Target, an ArsR family transcriptional regulator from Actinomycetes: MSQPTATDPPLTATRAVDDPRTLRALAHPLRMSLLGALRVEGPSTASRLADRLGESSGSTSYHLRQLAAAGFVEEVEGEGTGRERWWRALHRSTSWDEAELATRPGGRELAGELAARTVAQQRRMLAAHAAERDGLDDDWRVASSLNDVGLRLGPEDARELADELMAVLARWRDTREDPDQPVVHVLVDLFPLRAYPL
Binder, an 86-residue minibinder and the first template: MLDEESEEEIEELAEEALKELGFTEEEIEEFLKDFREFMRYAKEDGDDFEDPEEFMEILKDLFFAKFDDQFDDDGDFEEFFLLLLK

In silico complex, binder last:
């Protein structure tokens, strides 16, 4: 079946990537930030994103084109009479097999860079929520939560739990999404923690 | 493909082209500042722009990011680009 038109974004849940060159495009902190902004806020231009990032429009355009070459974003028709290029994200999220990546030349270093960028992005999102939570209306205060749970599981059970959680998110995306609502950001991180960090 | 000498030559040609098109010194300085920042990130990536159309498309983006509301068509960018190629 053919893909939807450029005006109907294919908002699939996750793009699984196994190509290190593609992942290197994402490992850059400015590119990960640009992609995140497009995923949450919808289509935008290099100038608008540059203003948000404190970067130049040329630098931002360069990074957007690198993301496009790697298949993370694409150009779309803009609104109004402006001549500036508009960009949109293609996917809700990106995944990769860290163990497989680590077997490739330079892959261990790349996996570490990706992990560091992902943690930094998550920290920024959580900090933004913490700063804005007093301004949420009552409905959003009730709906919002910050939680963590420790479970004693083996690696196979942890993998199965992760799959089940992602399947729940996919069902809600496929049956309940409303483009007139804000993005509800859901973080799902599973990892062993052998010693509590003090 | 693009090295330090080529970058400087392109920058000088872009300045000349923008002057011929009637842009102010301030507008030209802002464009060149943006161009240098873009080139810095390209060098960090090791990008040599084997496909010159990719380089042209970035220049087009930069041009209209600075000058979009001053023109109604692509003609001014095409003229700029032709001057740059001389």
């Amino acid at each position: 079946m053919s893909q939807p038109t450029a005006t109907d974004p294919p908002l699939t849940a996750t793009r699984a990537v196994d190509d290190p060159r593609t992942l290197r495009a994402l490992a850059h902190p400015l590119r990960m930030s640009l992609l995140g902004a497009l995923r949450v806020e919808g289509p935008s231009t290099a100038s608008r994103l540059a203003d948000r990032l404190g970067e130049s429009s040329g630098s931002t355009s360069y990074h957007l084109r690198q993301l496009a070459a790697a298949g993370f974003v694409e150009e779309v028709e803009g609104e109004g009479t402006g001549r500036e290029r508009w960009w949109r994200a293609l996917h809700r999220s990106t995944s990769w097999d860290e163990a497989e990546l680590a077997t490739r030349p330079g892959g261990r270093e790349l996996a570490g860079e990706l992990a560091a960028r992902t943690v930094a992005q998550q920290r920024r999102m959580l900090a933004a929520h913490a700063a804005e939570r007093d301004g949420l209306d009552d409905d959003w205060r009730v709906a919002s939560s910050l939680n963590d749970v420790g479970l004693r599981l083996g690696p196979e059970d942890a993998r199965e739990l992760a799959d089940e959680l992602m399947a729940v998110l996919a069902r809600w995306r496929d049956t309940r999404e409303d483009p007139d609502q804000p993005v509800v950001h859901v973080l799902v991180d599973l990892f062993p923690l052998r010693a509590y960090p003090l | 493909m693009l090295d330090e000498e080529s970058e400087e030559e392109i920058e000088e040609l872009a300045e000349e082209a923008l002057k011929e098109l009637g842009f102010t010194e301030e507008e030209i300085e802002e464009f060149l500042k943006d161009f240098r920042e873009f080139m810095r990130y390209a060098k960090e990536d090791g990008d040599d722009f084997e496909d010159p159309e990719e380089f042209m498309e970035i220049l087009k983006d930069l041009f209209f990011a600075k000058f979009d509301d001053q023109f109604d068509d692509d003609g001014d960018f095409e003229e700029f680009f032709l001057l740059l190629l001389k």

ArsR family proteins are typically DNA-binding repressors. The site combines helical residues of the target (L30, R31 and the stretch from S57 to Q66) with a loop running from T81 to R85. Y62 offers an aromatic surface, the serines and G58 are small, and R31, R65, R83 and R85 carry positive charge. The binder is rich in acids and meets this surface mainly through its helices 2 and 3, with help from the loop between them and from helix 4.

No laboratory measurement stands behind what follows: the structures and the effects on binding are all computed. Each variant is compared with the template, meaning the best design so far, and replaces it only if it is predicted to bind better.

Problem: Is predicted binding gained or reduced with D34->G, E37->L and E44->L, all on binder helix 2?

Solution: Reduced, by a large margin. In the template, E37 packs against target S56 and its backbone hydrogen-bonds to S59. D34 lies at the fringe of S56, S57 and G58, and E44 is only loosely near H28. The model finds no reliable placement for the variant, so there are no new contacts to read. Glycine's flexibility within a helix may contribute, but the three substitutions can't be separated. The template stays.

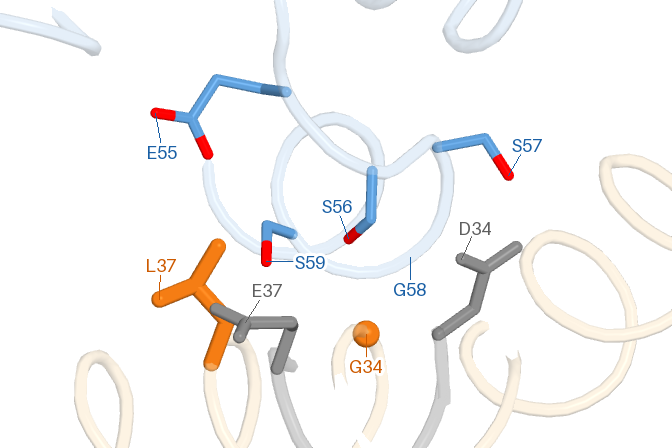
Close-up of E37->L and D34->G, with the old side chains gray, the new ones orange and target residues including S56, G58 and S59 blue. Throughout, dashed lines are the polar contacts of just the one model drawn; only those that persist from model to model count as bonds in the text.

Problem: Does combining Y41->R (helix 2), F49->M (loop) and D68->K (helix 3) make this binder stickier to the target?

Solution: No, it is predicted to be far less sticky. Y41 packs against target H28, L30, S59, Y62 and H63 and hydrogen-bonds to E55. F49 rests on Y62, while D68 lies against G82 and R83 and hydrogen-bonds to the backbone of R83. The variant has no dependable modelled pose. One likely problem is that K68 puts a positive charge where D68 had faced the positive R83, though the shares of the three changes remain unknown. The template is unchanged.

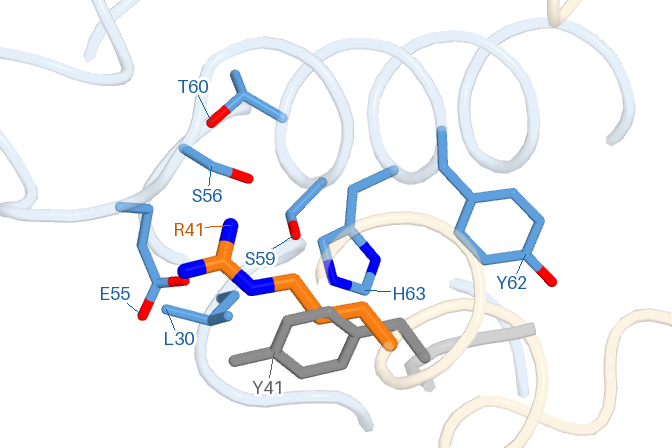
Close-up of Y41->R, the variant laid onto the earlier design's pose, with target residues including L30, E55, Y62 and H63.

Problem: Does F38->Y, on helix 2, reduce the binder's affinity for the target?

Solution: No, predicted affinity seems to increase, and by a lot. F38 packs against target G58 and Y62, and its backbone hydrogen-bonds to S59. Y38 keeps the packing on G58 and Y62, adds S61 and R65, and hydrogen-bonds to R65. The likely reason is that tyrosine keeps the aromatic ring and adds a polar hydroxyl. Elsewhere, D34 now packs on S57 and hydrogen-bonds to the backbone of G58, and F64 reaches E84, while Y41 loses L30. The F38->Y design becomes the template.

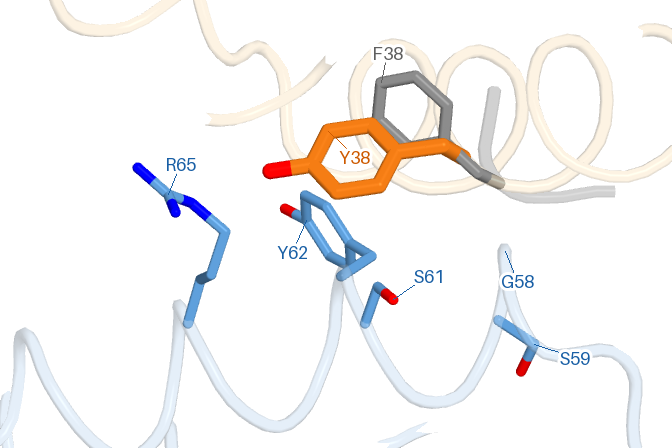
Close-up of F38->Y, with target residues G58, S59, S61, Y62 and R65.

Problem: Is binding to the target preserved in the variant with D45->E (helix 2), D47->V (loop) and P52->E (helix 3)?

Solution: Preserved and improved, according to the prediction. In the template, D45 packs on and hydrogen-bonds to target Y62; E45 does both and also forms a salt bridge with R31. D47 hydrogen-bonds to Y62, whereas V47 packs against Y62 and Q66. Position 52 touches nothing steadily before or after, and Y38 gives up its packing on G58. Glutamate's extra length may help it reach R31, but the gain belongs to the three substitutions jointly. All three are carried forward in the new template.

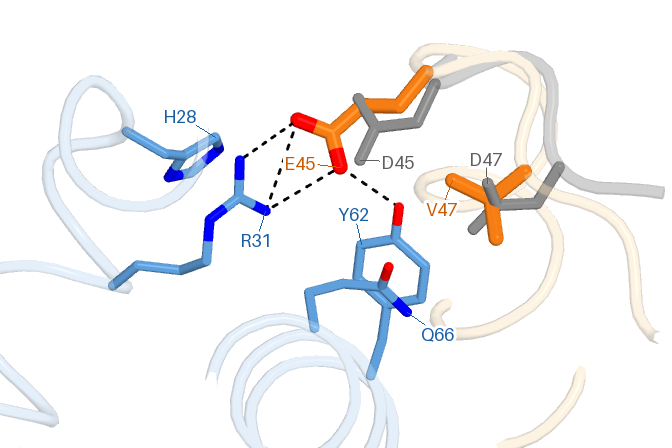
Close-up of D45->E and D47->V, with target residues H28, R31, Y62 and Q66.

Problem: Determine whether the F64->G variant, changed on helix 3, retains, exceeds or falls short of the template's predicted binding.

Solution: It falls far short. F64 packs on target R83 and E84; G64 is left at the edge of E84. Binder D68 gains a salt bridge with R83 and F77 packs on R83, yet D34 loses its contacts with S57 and the backbone of G58, and V47 loses Q66. The simplest inference is that glycine has no side chain to replace the broad aromatic surface, and the new contacts don't make up for it. The template stays.

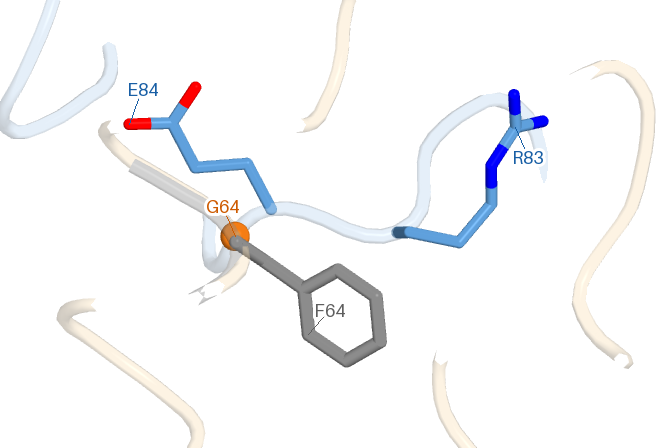
Close-up of F64->G, with target residues R83 and E84.

Problem: Is predicted binding gained or reduced with D72->K, in the loop after helix 3?

Solution: Neither; it's about the same. D72 sits at the margin of target R83, and K72 does too. Reversing a charge can matter a great deal beside an arginine, but here the side chain probably makes too little contact for it to count. The template remains in place.

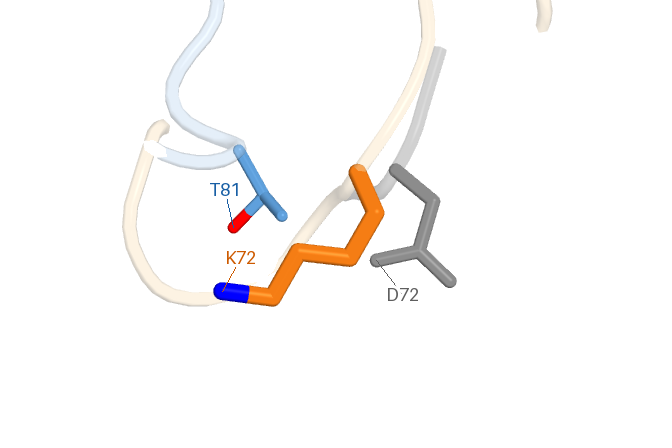
Close-up of D72->K, with target residue T81.

Problem: Does E45->V, on helix 2, make this binder stickier to the target?

Solution: No, much less sticky, by prediction. E45 forms a salt bridge with target R31, and it both hydrogen-bonds to and packs on Y62. The variant can't be placed with any assurance, so V45 has no contacts to compare. Valine is uncharged and nonpolar, so it could supply neither the salt bridge nor the hydrogen bond, which probably accounts for much of the loss. E45 is kept.

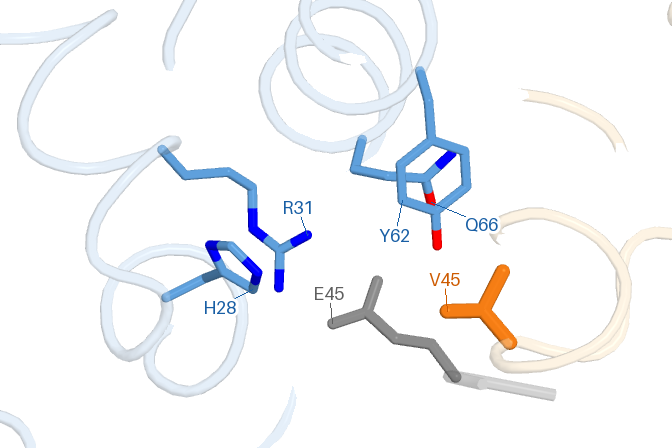
Close-up of E45->V, the variant laid onto the earlier design's pose, with target residues H28, R31, Y62 and Q66.

Problem: Does E57->D, on helix 3, reduce the binder's affinity for the target?

Solution: No, predicted affinity seems steady. E57 forms a salt bridge with target R85, and the shorter D57 pairs with both R65 and R85. In exchange, neighboring D61 no longer packs on R85. Both residues are acids, so the negative charge facing the arginines is retained, which may be what matters here. With no clear gain, the template keeps E57.

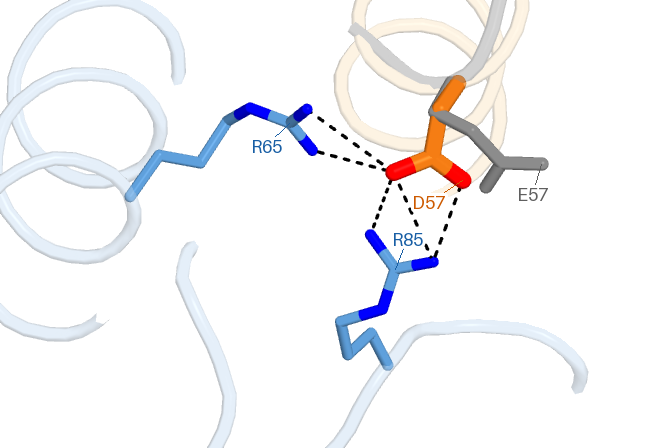
Close-up of E57->D, with target residues R65 and R85.

Problem: Is binding to the target preserved in the Y38->H variant?

Solution: No, it's predicted to be reduced, and plainly so. Y38 packs on target S61, Y62 and R65 and hydrogen-bonds to R65. H38 still packs on Y62 and picks up G58, but its contacts with S61 and R65 are gone. Histidine's ring is smaller and lacks tyrosine's hydroxyl, a likely reason for the lost contacts. Y38 stays in the template.

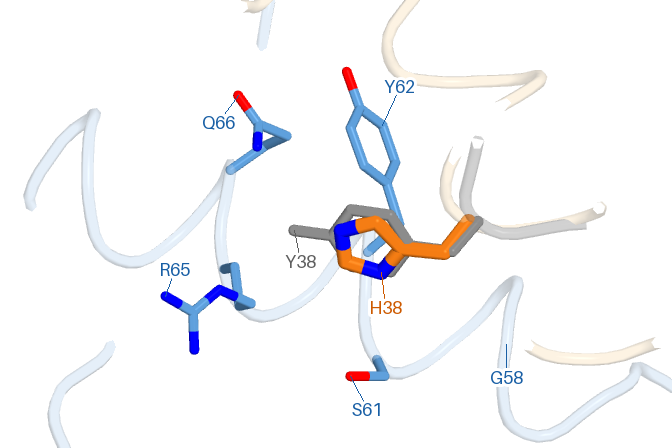
Close-up of Y38->H, with target residues including G58, S61, Y62 and R65.

Problem: Determine whether the E37->R variant, changed on helix 2, retains, exceeds or falls short of the template's predicted binding.

Solution: It falls far short. E37 packs against target G58. With arginine there, the model has no trustworthy pose, so the contacts can't explain the drop. Arginine is both longer than glutamate and opposite in charge, and either difference could be to blame. The template still carries E37.

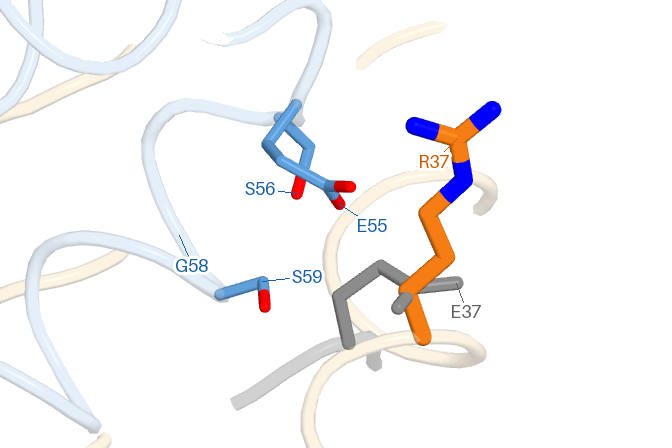
Close-up of E37->R, with target residues E55, S56, G58 and S59.

Problem: Is predicted binding gained or reduced with D61->V, on helix 3?

Solution: Reduced, heavily. D61 forms salt bridges with target R65 and R85 and packs on R85. V61 keeps only the packing. Other contacts shift as well: D34 loses its hydrogen bond to the backbone of G58, V47 loses Q66 and I58 loses R65, while Y38 gains G58 and D68 gains a salt bridge with R83. The likely cost is the negative charge between two arginines, which valine can't replace. The template does not change.

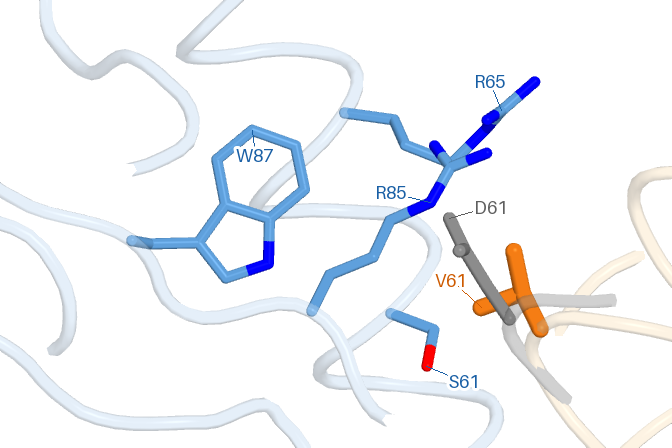
Close-up of D61->V, with target residues S61, R65, R85 and W87.

Problem: Does the combination of E37->D (helix 2) with F64->G and Q70->K (both helix 3) make this binder stickier to the target?

Solution: No, less sticky, by a plain margin in the prediction. D37 hydrogen-bonds to target S56 but gives up E37's packing on G58. G64 has no steady contact where F64 had packed on R83 and E84. Position 70 has none before or after. The missing aromatic side chain at 64 is a reasonable suspect, since F64->G alone is also predicted to hurt, but this variant doesn't isolate it. The template is retained.

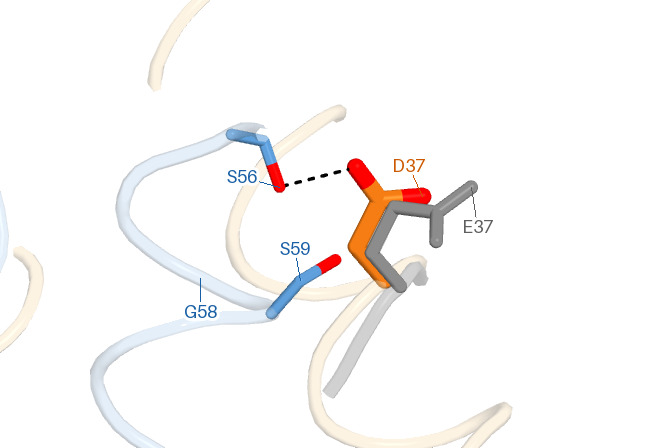
Close-up of E37->D, with target residues S56, G58 and S59.

Problem: Does F71->I, in the loop after helix 3, reduce the binder's affinity for the target?

Solution: No, predicted affinity seems steady. F71 only skirts target T81 and R83, and I71 is just as loosely placed near R83. One hydrophobic residue replaces another where there is little contact to lose, which probably explains the small effect. F71 remains.

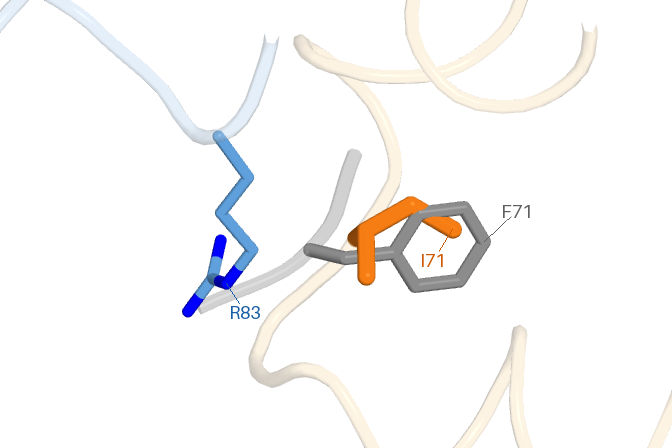
Close-up of F71->I, with target residue R83.

Problem: Is binding to the target preserved in the variant with E37->D (helix 2), E57->D and D68->H (both helix 3)?

Solution: Yes, essentially preserved, as far as the model can tell. D37 hydrogen-bonds to target S56 and keeps the packing on G58; D57 pairs with R65 and R85. At 68 much is lost: D68 packs on G82, R83 and E84 and hydrogen-bonds to the backbones of R83 and E84, while H68 has only loose contact with S47, G82 and E84. D61 also loses its packing on R85, and D74 its salt bridge with R83. Perhaps histidine helps by removing an acid that sat close to the like-charged E84, but the contacts don't settle how the balance comes out even. The template stands.

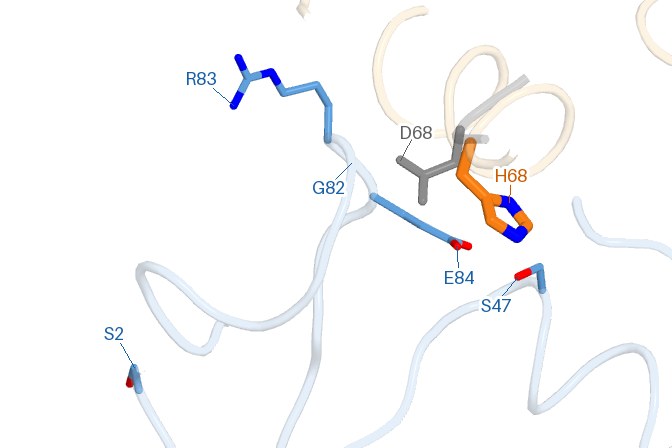
Close-up of D68->H, with target residues including S47, G82, R83 and E84.

Problem: Determine whether the variant with Y38->H and A42->N (helix 2) and F64->I (helix 3) retains, exceeds or falls short of the template's predicted binding.

Solution: It falls far short. Y38 packs on target S61, Y62 and R65 and hydrogen-bonds to R65; A42 packs on Y62; F64 packs on R83 and E84. The variant yields no pose firm enough to show what replaces these contacts. Y38->H is predicted to weaken binding by itself, so it may contribute, but the shares of N42 and I64 are unknown. The template is untouched.

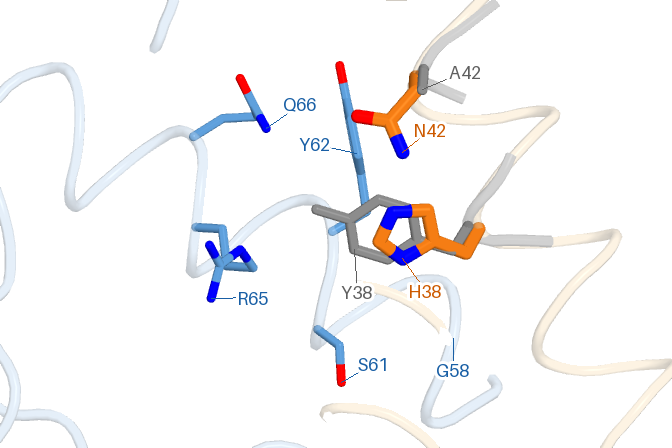
Close-up of Y38->H and A42->N, the variant laid onto the earlier design's pose, with target residues including G58, S61, Y62 and R65.

Problem: Is predicted binding gained or reduced with Y38->T (helix 2), V47->F (loop) and E54->Q (helix 3)?

Solution: Reduced, by a wide margin. T38 packs on target G58 and S59 and hydrogen-bonds to the backbone of S59, but Y38's contacts with S61, Y62 and R65 disappear. F47 still packs on Y62 yet loses Q66, and residue 54 goes from a marginal contact with R65 to none. D34 moves from S57 and G58 to S56, E37 comes close to the like-charged E55, and D61 stops packing on R85. Threonine has no aromatic ring to set against Y62, a probable part of the loss, though the three substitutions act together. The template holds.

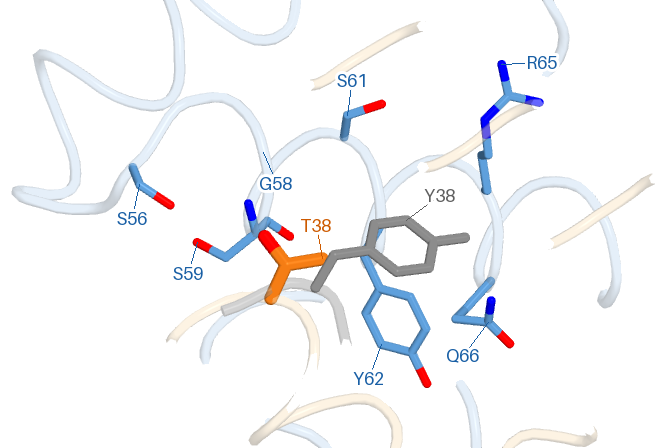
Close-up of Y38->T, with target residues including G58, S59, Y62 and R65.

Problem: Does D34->P, on helix 2, make this binder stickier to the target?

Solution: No, far less sticky, the model predicts. D34 packs on target S57 and G58, and its side chain hydrogen-bonds to the backbone of G58. For P34 no pose is reliable enough to read. Proline lacks the acid group and tends to disrupt helices, so either effect could be responsible. D34 is kept.

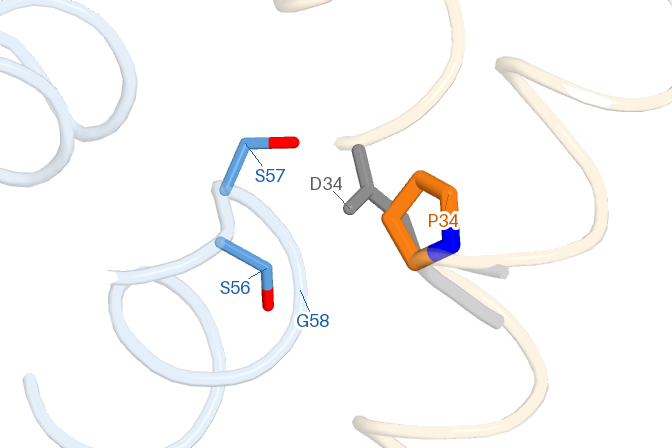
Close-up of D34->P, with target residues S56, S57 and G58.

The best design overall is therefore the one carrying F38->Y, D45->E, D47->V and P52->E, and its predicted binding is far better than the starting design's.

Final binder: MLDEESEEEIEELAEEALKELGFTEEEIEEFLKDFREYMRYAKEEGVDFEDEEEFMEILKDLFFAKFDDQFDDDGDFEEFFLLLLK

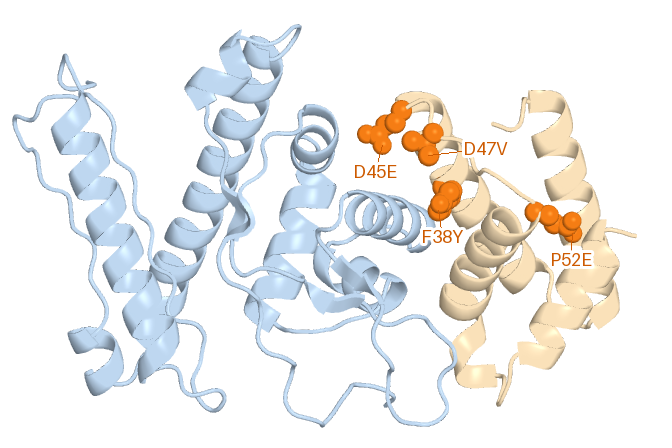
The whole final complex, target pale blue and binder pale orange, with the side chains that differ from the start as orange spheres.

What does this target want from a binder? The predictions favor an aromatic side chain with a polar group at position 38, set against target Y62 and R65. Tyrosine is predicted to do better there than phenylalanine or histidine, each compared singly; threonine fails only in company.

They also favor acids facing the target's arginines: E45 toward R31, and E57 and D61 toward R65 and R85. Valine is predicted to be costly at 45 and at 61. At 57 either acid serves. Whether E45 beats D45 by itself is unresolved, because the two were compared only alongside other changes, and the same doubt covers V47.

F64 offers a broad aromatic surface to R83 and E84, and glycine there is predicted to be a poor substitute. D34 suits the small residues S57 and G58, where proline is to be avoided. At 37, arginine is predicted to hurt, while aspartate is tolerated in one combination. At 68, lysine appears only in a failing combination and histidine in a neutral one, so the need for an acid there is unproven. Y41 and A42 both pack on the target, but they too were changed only in company.

Positions 71 and 72, at the margin, tolerate the substitutions tried. The predictions therefore favor protecting the aromatic contacts and the acids that pair with arginines, and making freer changes only where contact is slight.